# Shaping a minibinder for a bacterial DUF1854 protein

Our target is a bacterial DUF1854 domain-containing protein, possibly just one domain of it.

Target sequence: MSTARGYSYQDFLLDPAQMSFSRSERGSLILTLDGQDYTDLKVRRAFPLEEAAHYIGVFAANGDEIGLLEDPQQLDANSRQALLDELDKVYFHPVITAFNSLDEEFGVLRGEIETTSGRRQLEIRGYRTNVRMLSQGRAIVEDVDGNRYLIEDWRTLPQQTREILGL

The binder, a 79-residue helical miniprotein, starts as: MLEKYKNSPQYKELKEQLDFLDKLPPGFFEYRFGVTKEEFKEALIKKLDEFEEETGELAYGYEFYEIEMEVAEEFERRR

In silico complex, binder last:
């Protein structure tokens, strides 16, 4: 049982009907909630891998909690898009679905990959530190520009690809 | 904690990830998982420590979220 003194989880939920998201002229995210504007927001997914679609924490620029949005799909379409675009800047790693090419020369890996976010050119320096094994056959790849990609199961990759990646 | 990570960007990221869980509303963990925030964090920290001991690396960034997912799934199955 909760030990909160008279508070319940429901008291902290934001009402999507009373809120809208927009962009400032500088591109920062603005929340309008109950007629009040909050500028330079921070928004974060509570569980980016387990429950990515729900539970968005919304914080003022100073870090104070504004509230929790359970379901972005309940926002009007423009607000939803602005929020989801902001979250994508922070969290998402495209999933590699295929290596169209991959070569190594002088410790640099170069190739073309297909991802859930489209086709990308890949360049990795120092693959020992920028291709990282995770649990359950997953791996993370970080390119020279700092972009991160997920391999869902490196054990299913062709042997030549695994050898080049050091997997 | 490994000495090579002291005052590192990796450690800062891990701290930020943990601090965000503390900022979730009162009652969230009870509502979502049927456990207290403290119970969830205890299970999470245990797995983070085990990862560090087994691998020699901090569980930050993507690995943090994978472990967070494991803890969440374990508690959901027990509801």
């Amino acid at each position: 049982m909760s030990t909160a003194r008279g508070y319940s989880y429901q008291d902290f939920l934001l009402d999507p009907a009373q809120m809208s998201f927009s962009r400032s002229e500088r591109g920062s995210l603005i929340l309008t909630l109950d007629g009040q504007d909050y500028t330079d927001l921070k928004v974060r997914r509570a569980f980016p891998l387990e429950e990515a679609a729900h539970y968005i924490g919304v914080f003022a620029a100073n870090g104070d909690e504004i509230g929790l949005l359970e379901d972005p799909q309940q926002l009007d379409a423009n607000s939803r898009q602005a929020l989801l675009d902001e979250l994508d800047k922070v969290y998402f790693h495209p999933v590699i679905t295929a290596f169209n090419s991959l070569d190594e020369e002088f410790g640099v890996l170069r190739g073309e990959i297909e991802t859930t976010s489209g086709r990308r050119q890949l360049e990795i320096r120092g693959y020992r530190t920028n291709v990282r094994m995770l649990s359950q056959g997953r791996a993370i790849v970080e390119d020279v520009d700092g972009n991160r990609y997920l391999i869902e199961d490196w054990r299913t990759l062709p042997q030549q690809t695994r050898e080049i990646l050091g997997l | 904690m490994l000495e090579k990570y002291k005052n590192s960007p990796q450690y800062k990221e891990l701290k930020e990830q943990l601090d965000f869980l503390d900022k979730l509303p009162p009652g969230f963990f009870e509502y979502r998982f049927g456990v207290t925030k403290e119970e969830f964090k205890e299970a999470l920290i245990k797995k983070l420590d085990e990862f560090e001991e087994e691998t020699g690396e901090l569980a930050y960034g993507y690995e943090f979220y994978e472990i967070e997912m494991e803890v969440a799934e374990e508690f959901e199955r027990r509801r």

The target's site centres on a hydrophobic loop of Ala46, Phe47, Pro48 and Leu49. Around it lie aromatic residues, including Tyr9, Phe12, Tyr55 and Phe59, and charged ones, including Arg44, Glu50, Glu65 and Arg138.

Every structure and binding outcome here is computed; none is measured experimentally.

## Design 1

Q: The binder's Tyr60, in a loop, makes no steady target contact. Is asparagine in place of Tyr60 neutral for binding?

A: No, it is predicted to be beneficial, and this becomes the running best. Asn60 only grazes the target's Asn130, Arg132 and Glu142. The benefit may be indirect, since helix 1 gains polar contacts, including a salt bridge from binder Glu16 to target Arg44.

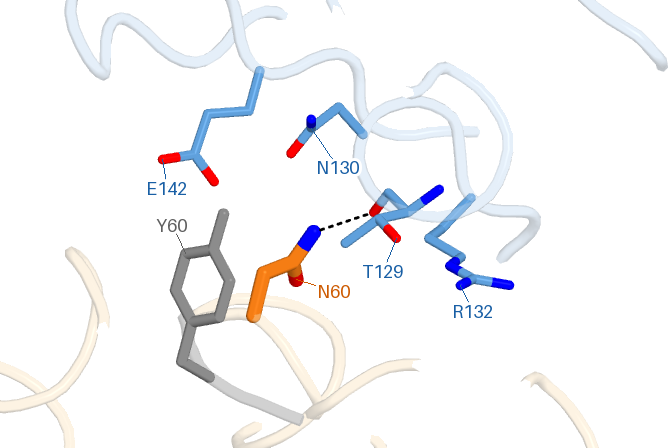
Asparagine (orange) in place of Tyr60 (gray, overlaid from the earlier binder), with target Asn130, Arg132 and Glu142 in blue. Throughout, dashed lines are the polar contacts of just the one model drawn; the text follows the consensus of the predictions, so the two can differ.

## Design 2

Q: In binder helix 2, Phe28 rests against the target's Tyr9, Phe47 and Tyr55. What happens to binding with leucine in place of Phe28?

A: It likely goes down, by the prediction. Leucine keeps those partners and adds target Leu68, but the binder shifts and helix 1 loses polar contacts. A flat ring probably fits these aromatic neighbours better.

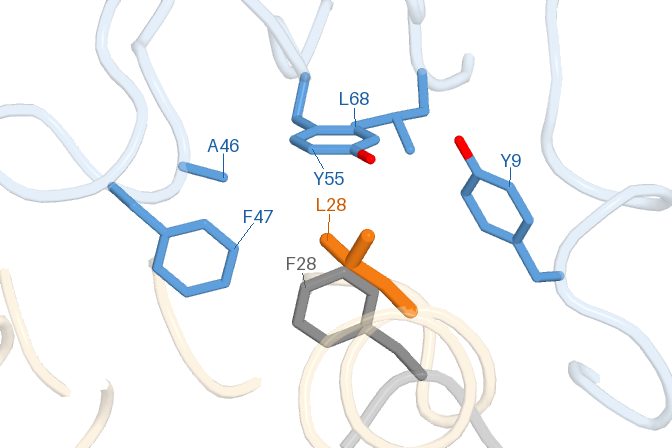
Leucine in place of Phe28, among target Tyr9, Phe47, Tyr55 and Leu68.

## Design 3

Q: Lys23, in binder helix 1, lies against target Phe59. Does asparagine in place of Lys23 weaken the interaction?

A: No, the modelled interaction tightens, and Asn23 joins Asn60 in the running best. It merely brushes target Glu65, while binder Leu21 now meets target Ala46. These small differences do not clearly explain the gain.

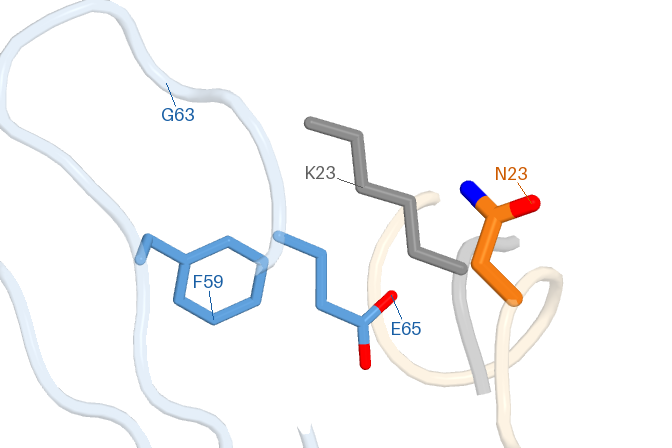
Asparagine in place of Lys23, near target Phe59, Gly63 and Glu65.

## Design 4

Q: Glu13, in binder helix 1, shares a backbone hydrogen bond with target Arg44. Suppose we put tryptophan in place of Glu13: what happens?

A: Predicted binding decreases sharply. Tryptophan finds no lasting partner, and binder Glu16 and Gln17 lose polar links to the target. A bulky, uncharged ring seems ill suited beside the target's arginine-bearing strand.

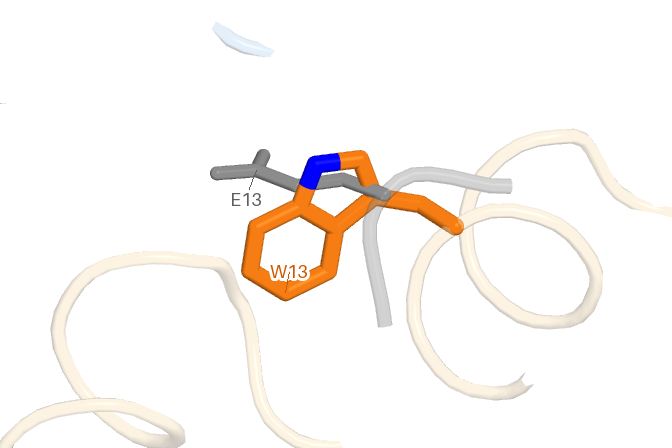
Tryptophan in place of Glu13, with no target residue close enough to draw.

## Design 5

Q: One turn along, binder Gln17 hydrogen-bonds to the target's Arg44 and the backbone of its Arg45 and Ala46. Is methionine in place of Gln17 neutral?

A: No, it is computed to be detrimental. Methionine scarcely reaches Arg44, and binder Glu16 loses its salt bridge. The likely cause is that methionine lacks the amide that bonds to the target's backbone.

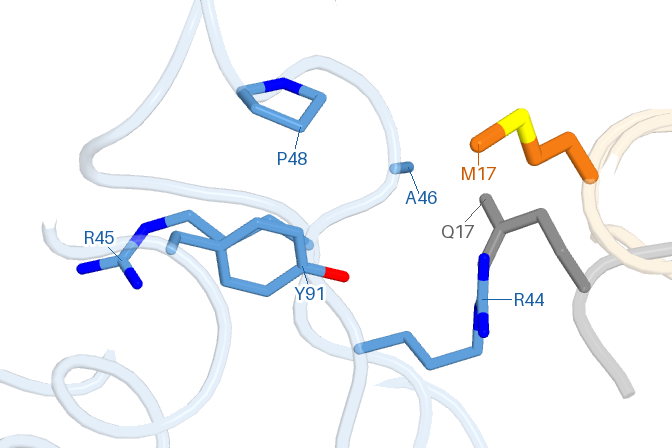
Methionine in place of Gln17, beside target Arg44, Arg45 and Ala46.

## Design 6

Q: Tyr65, in binder helix 4, sits against the target's Pro48, Leu49 and Tyr91. What happens with phenylalanine in place of Tyr65?

A: Binding is expected to stay put, and the running best keeps tyrosine. Phenylalanine holds the same partners, suggesting that the hydroxyl adds little.

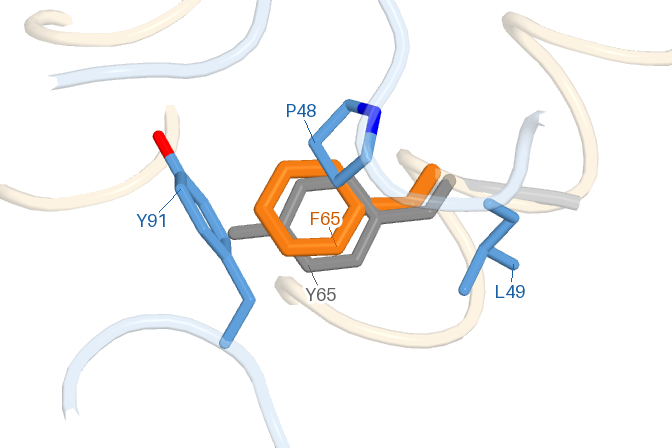
Phenylalanine in place of Tyr65, with target Pro48, Leu49 and Tyr91.

## Design 7

Q: Phe20, in binder helix 1, covers the target's Arg44, Arg45, Ala46, Gly57, Phe59 and Leu68. Does leucine in place of Phe20 weaken the interaction?

A: Yes, it greatly weakens the predicted interaction. Leucine no longer reaches Phe59 or Leu68, though it keeps the rest. Being hydrophobic is apparently insufficient without the ring's breadth.

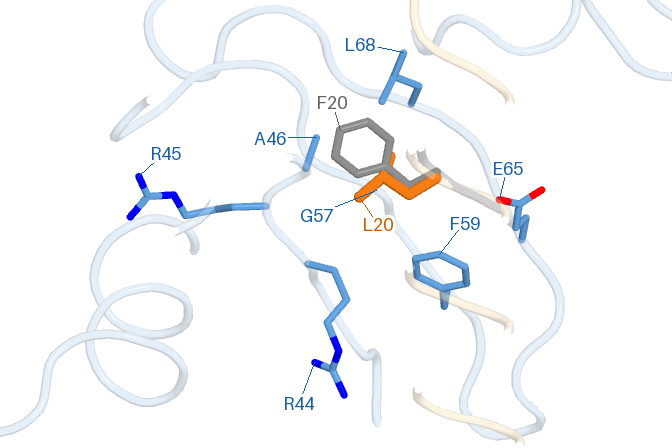
Leucine in place of Phe20, with target Arg44, Ala46, Phe59 and Leu68.

## Design 8

Q: Pro25, in a binder loop, nestles against the target's Tyr9, Phe12 and Leu68. If we introduce glutamate in place of Pro25, what follows?

A: Computed binding decreases steeply. Of those partners glutamate retains only Phe12, and it lies near target Glu65. Charge repulsion, lost packing and a floppier loop may all contribute.

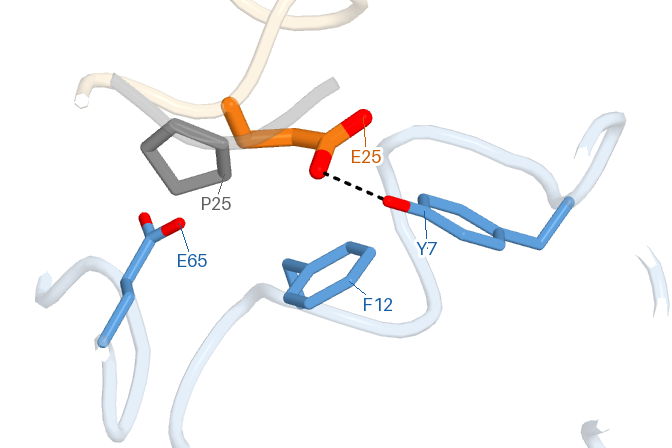
Glutamate in place of Pro25, near target Tyr7, Phe12 and Glu65.

## Design 9

Q: Return to binder Phe20, lying across the target's strands from Arg44 to Phe59 and Leu68. Is glutamine in place of Phe20 neutral?

A: No, it is predicted to be highly detrimental. Glutamine makes no steady contact, and binder Glu16 and Gln17 lose their bonds to Arg44. Together with the leucine result, this suggests that the patch needs a broad nonpolar face.

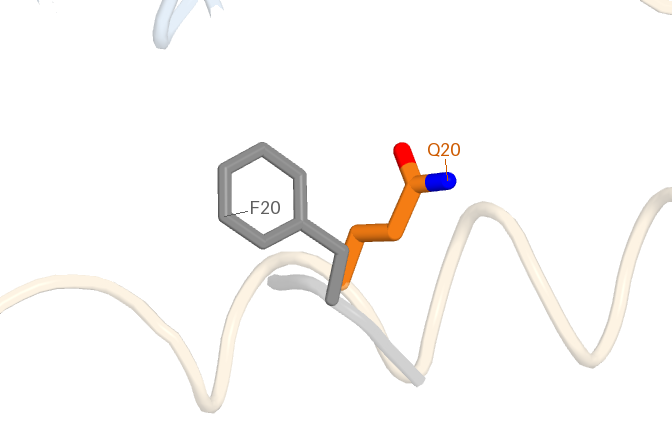
Glutamine in place of Phe20, with no target residue near enough to show.

## Design 10

Q: Phe40, in binder helix 3, touches target Phe47. What happens to binding with valine in place of Phe40?

A: It is expected to go far down. Valine loses that contact, and binder Phe20 and Leu24 come away from target Leu68. The shorter side chain probably leaves a gap in the pocket that receives Phe47.

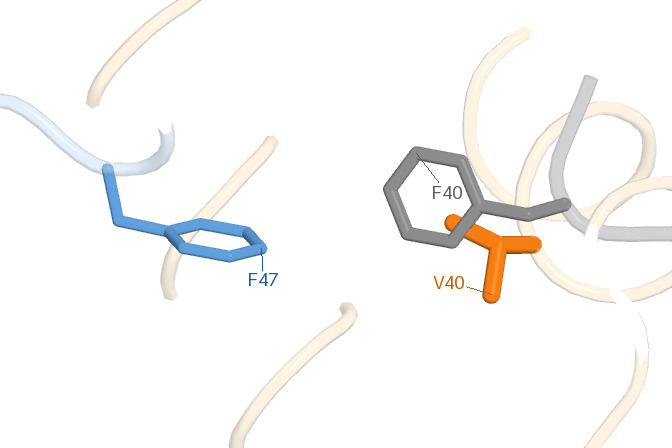
Valine in place of Phe40, with target Phe47.

## Design 11

Q: The binder's Gln10, in a loop, has no regular partner on the target. Does glutamate in place of Gln10 weaken the interaction?

A: No, the computed interaction tightens, and Glu10 enters the running best. It too lacks a steady contact, but binder Glu13 gains a salt bridge with target Arg44. Extra negative charge may suit this basic part of the target.

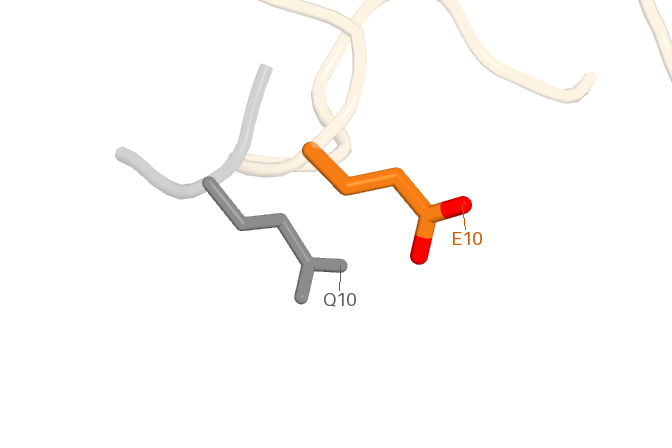
Glutamate in place of Gln10, with no target residue within drawing range.

## Design 12

Q: Met69, in binder helix 4, leans on target Leu49 and Glu50. Say we put isoleucine in place of Met69: what happens?

A: Modelled binding decreases. Isoleucine touches only Glu50, and the salt bridge from binder Glu13 disappears. The branched side chain seems to lack methionine's reach toward Leu49.

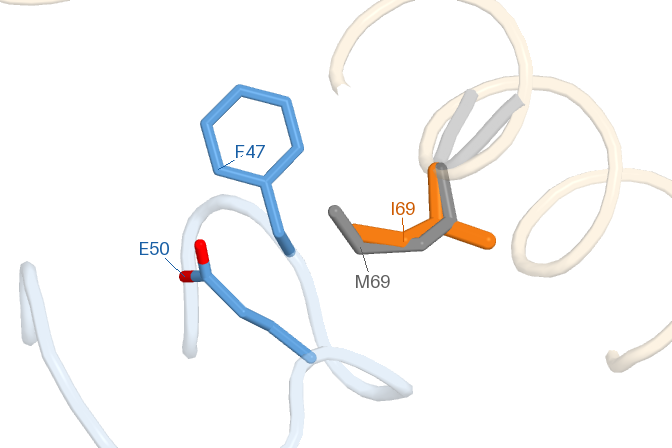
Isoleucine in place of Met69, near target Phe47 and Glu50.

## Design 13

Q: Gly61 occupies a binder loop, without lasting target contact. Is serine in place of Gly61 neutral?

A: Yes, it is predicted to be neutral, and glycine stays. Serine finds no partner either, which probably explains why so little changes.

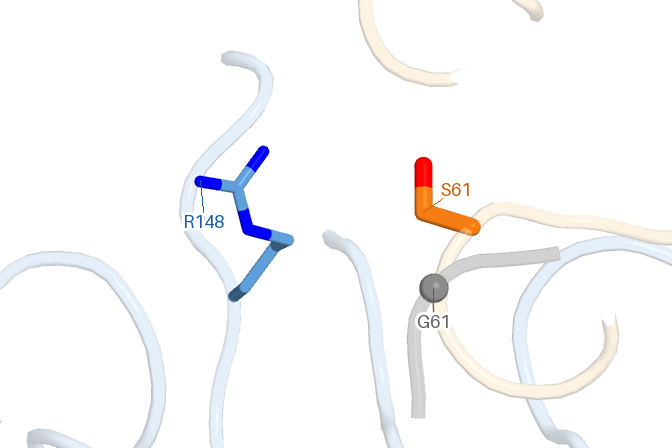
Serine in place of Gly61, with target Arg148.

## Design 14

Q: Glu66, in binder helix 4, touches target Leu49 and forms a salt bridge with target Arg138. What happens with tryptophan in place of Glu66?

A: Computed binding stays about level, so the change is not kept. Tryptophan lies against the target's Leu49, Leu134, Arg138 and Leu150. Wider packing may offset the lost salt bridge.

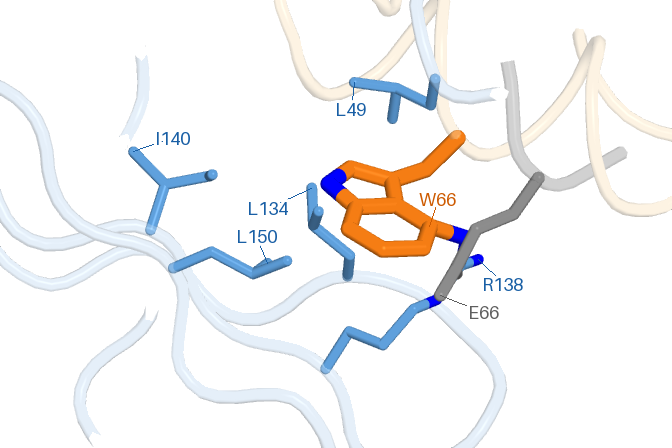
Tryptophan in place of Glu66, among target Leu49, Leu134, Arg138 and Leu150.

## Design 15

Q: On the same helix, binder Glu63 rests on target Leu134. Does aspartate in place of Glu63 weaken the interaction?

A: No, the modelled interaction is essentially unaffected, and glutamate remains. Aspartate only skims target Met133 and Leu134, but binder Tyr62 now meets Leu134, perhaps compensating.

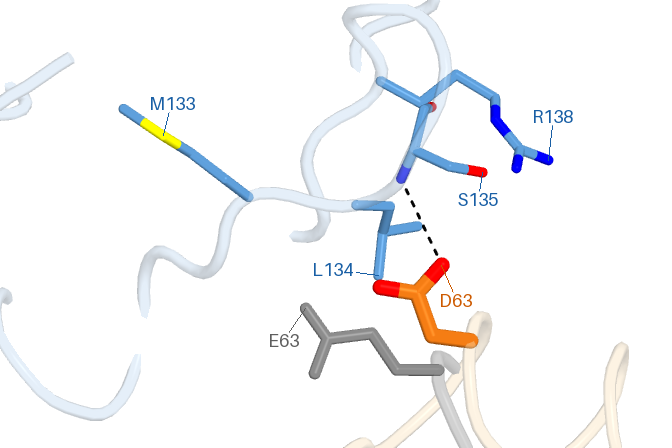
Aspartate in place of Glu63, near target Met133 and Leu134.

## Design 16

Q: Glu68, also in binder helix 4, lies alongside target Phe47. If we introduce tyrosine in place of Glu68, what happens?

A: Predicted binding decreases greatly. The binder can no longer be placed reliably on the target, so there are no contacts to explain why. Crowding around Phe47 is one possibility.

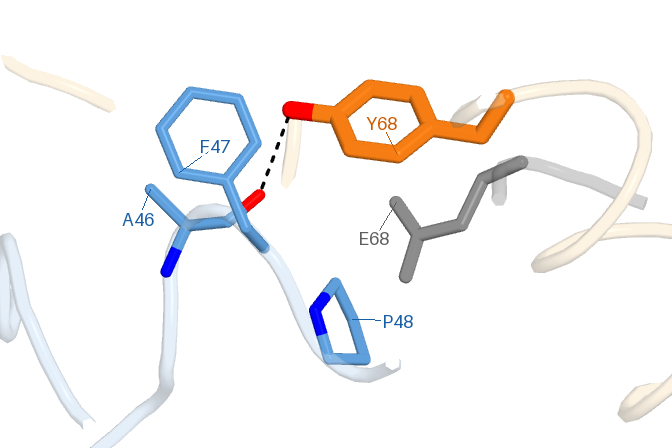
Tyrosine in place of Glu68, with target Ala46, Phe47 and Pro48.

## What this target wants

The best overall is design 11, predicted to bind far better than the start. It carries glutamate in place of Gln10 and asparagine in place of both Lys23 and Tyr60.

Final sequence: MLEKYKNSPEYKELKEQLDFLDNLPPGFFEYRFGVTKEEFKEALIKKLDEFEEETGELANGYEFYEIEMEVAEEFERRR

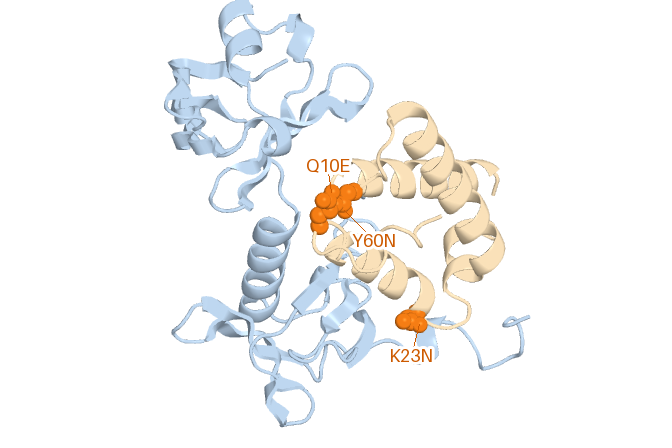
The final complex, target pale blue and binder pale orange, with the changed side chains as orange spheres.

The predictions favor an aromatic core on the binder: Phe20 across the target's strands, and Phe28 and Phe40 around target Phe47. Binder Pro25 and the long Met69 extend this nonpolar surface. Beside it, they favor an amide at binder position 17 for the target's backbone, and acidic side chains at 13 and 16 for target Arg44.

The predicted gains come from binder positions with little or no direct contact, namely 10, 23 and 60. The binder also tolerates serine at 61, aspartate at 63, phenylalanine at 65 and tryptophan at 66. The predictions argue against shrinking its core rings, shortening Met69, removing the amide of Gln17, putting bulky aromatics at 13 or 68, or placing an acid at 25, near target Glu65.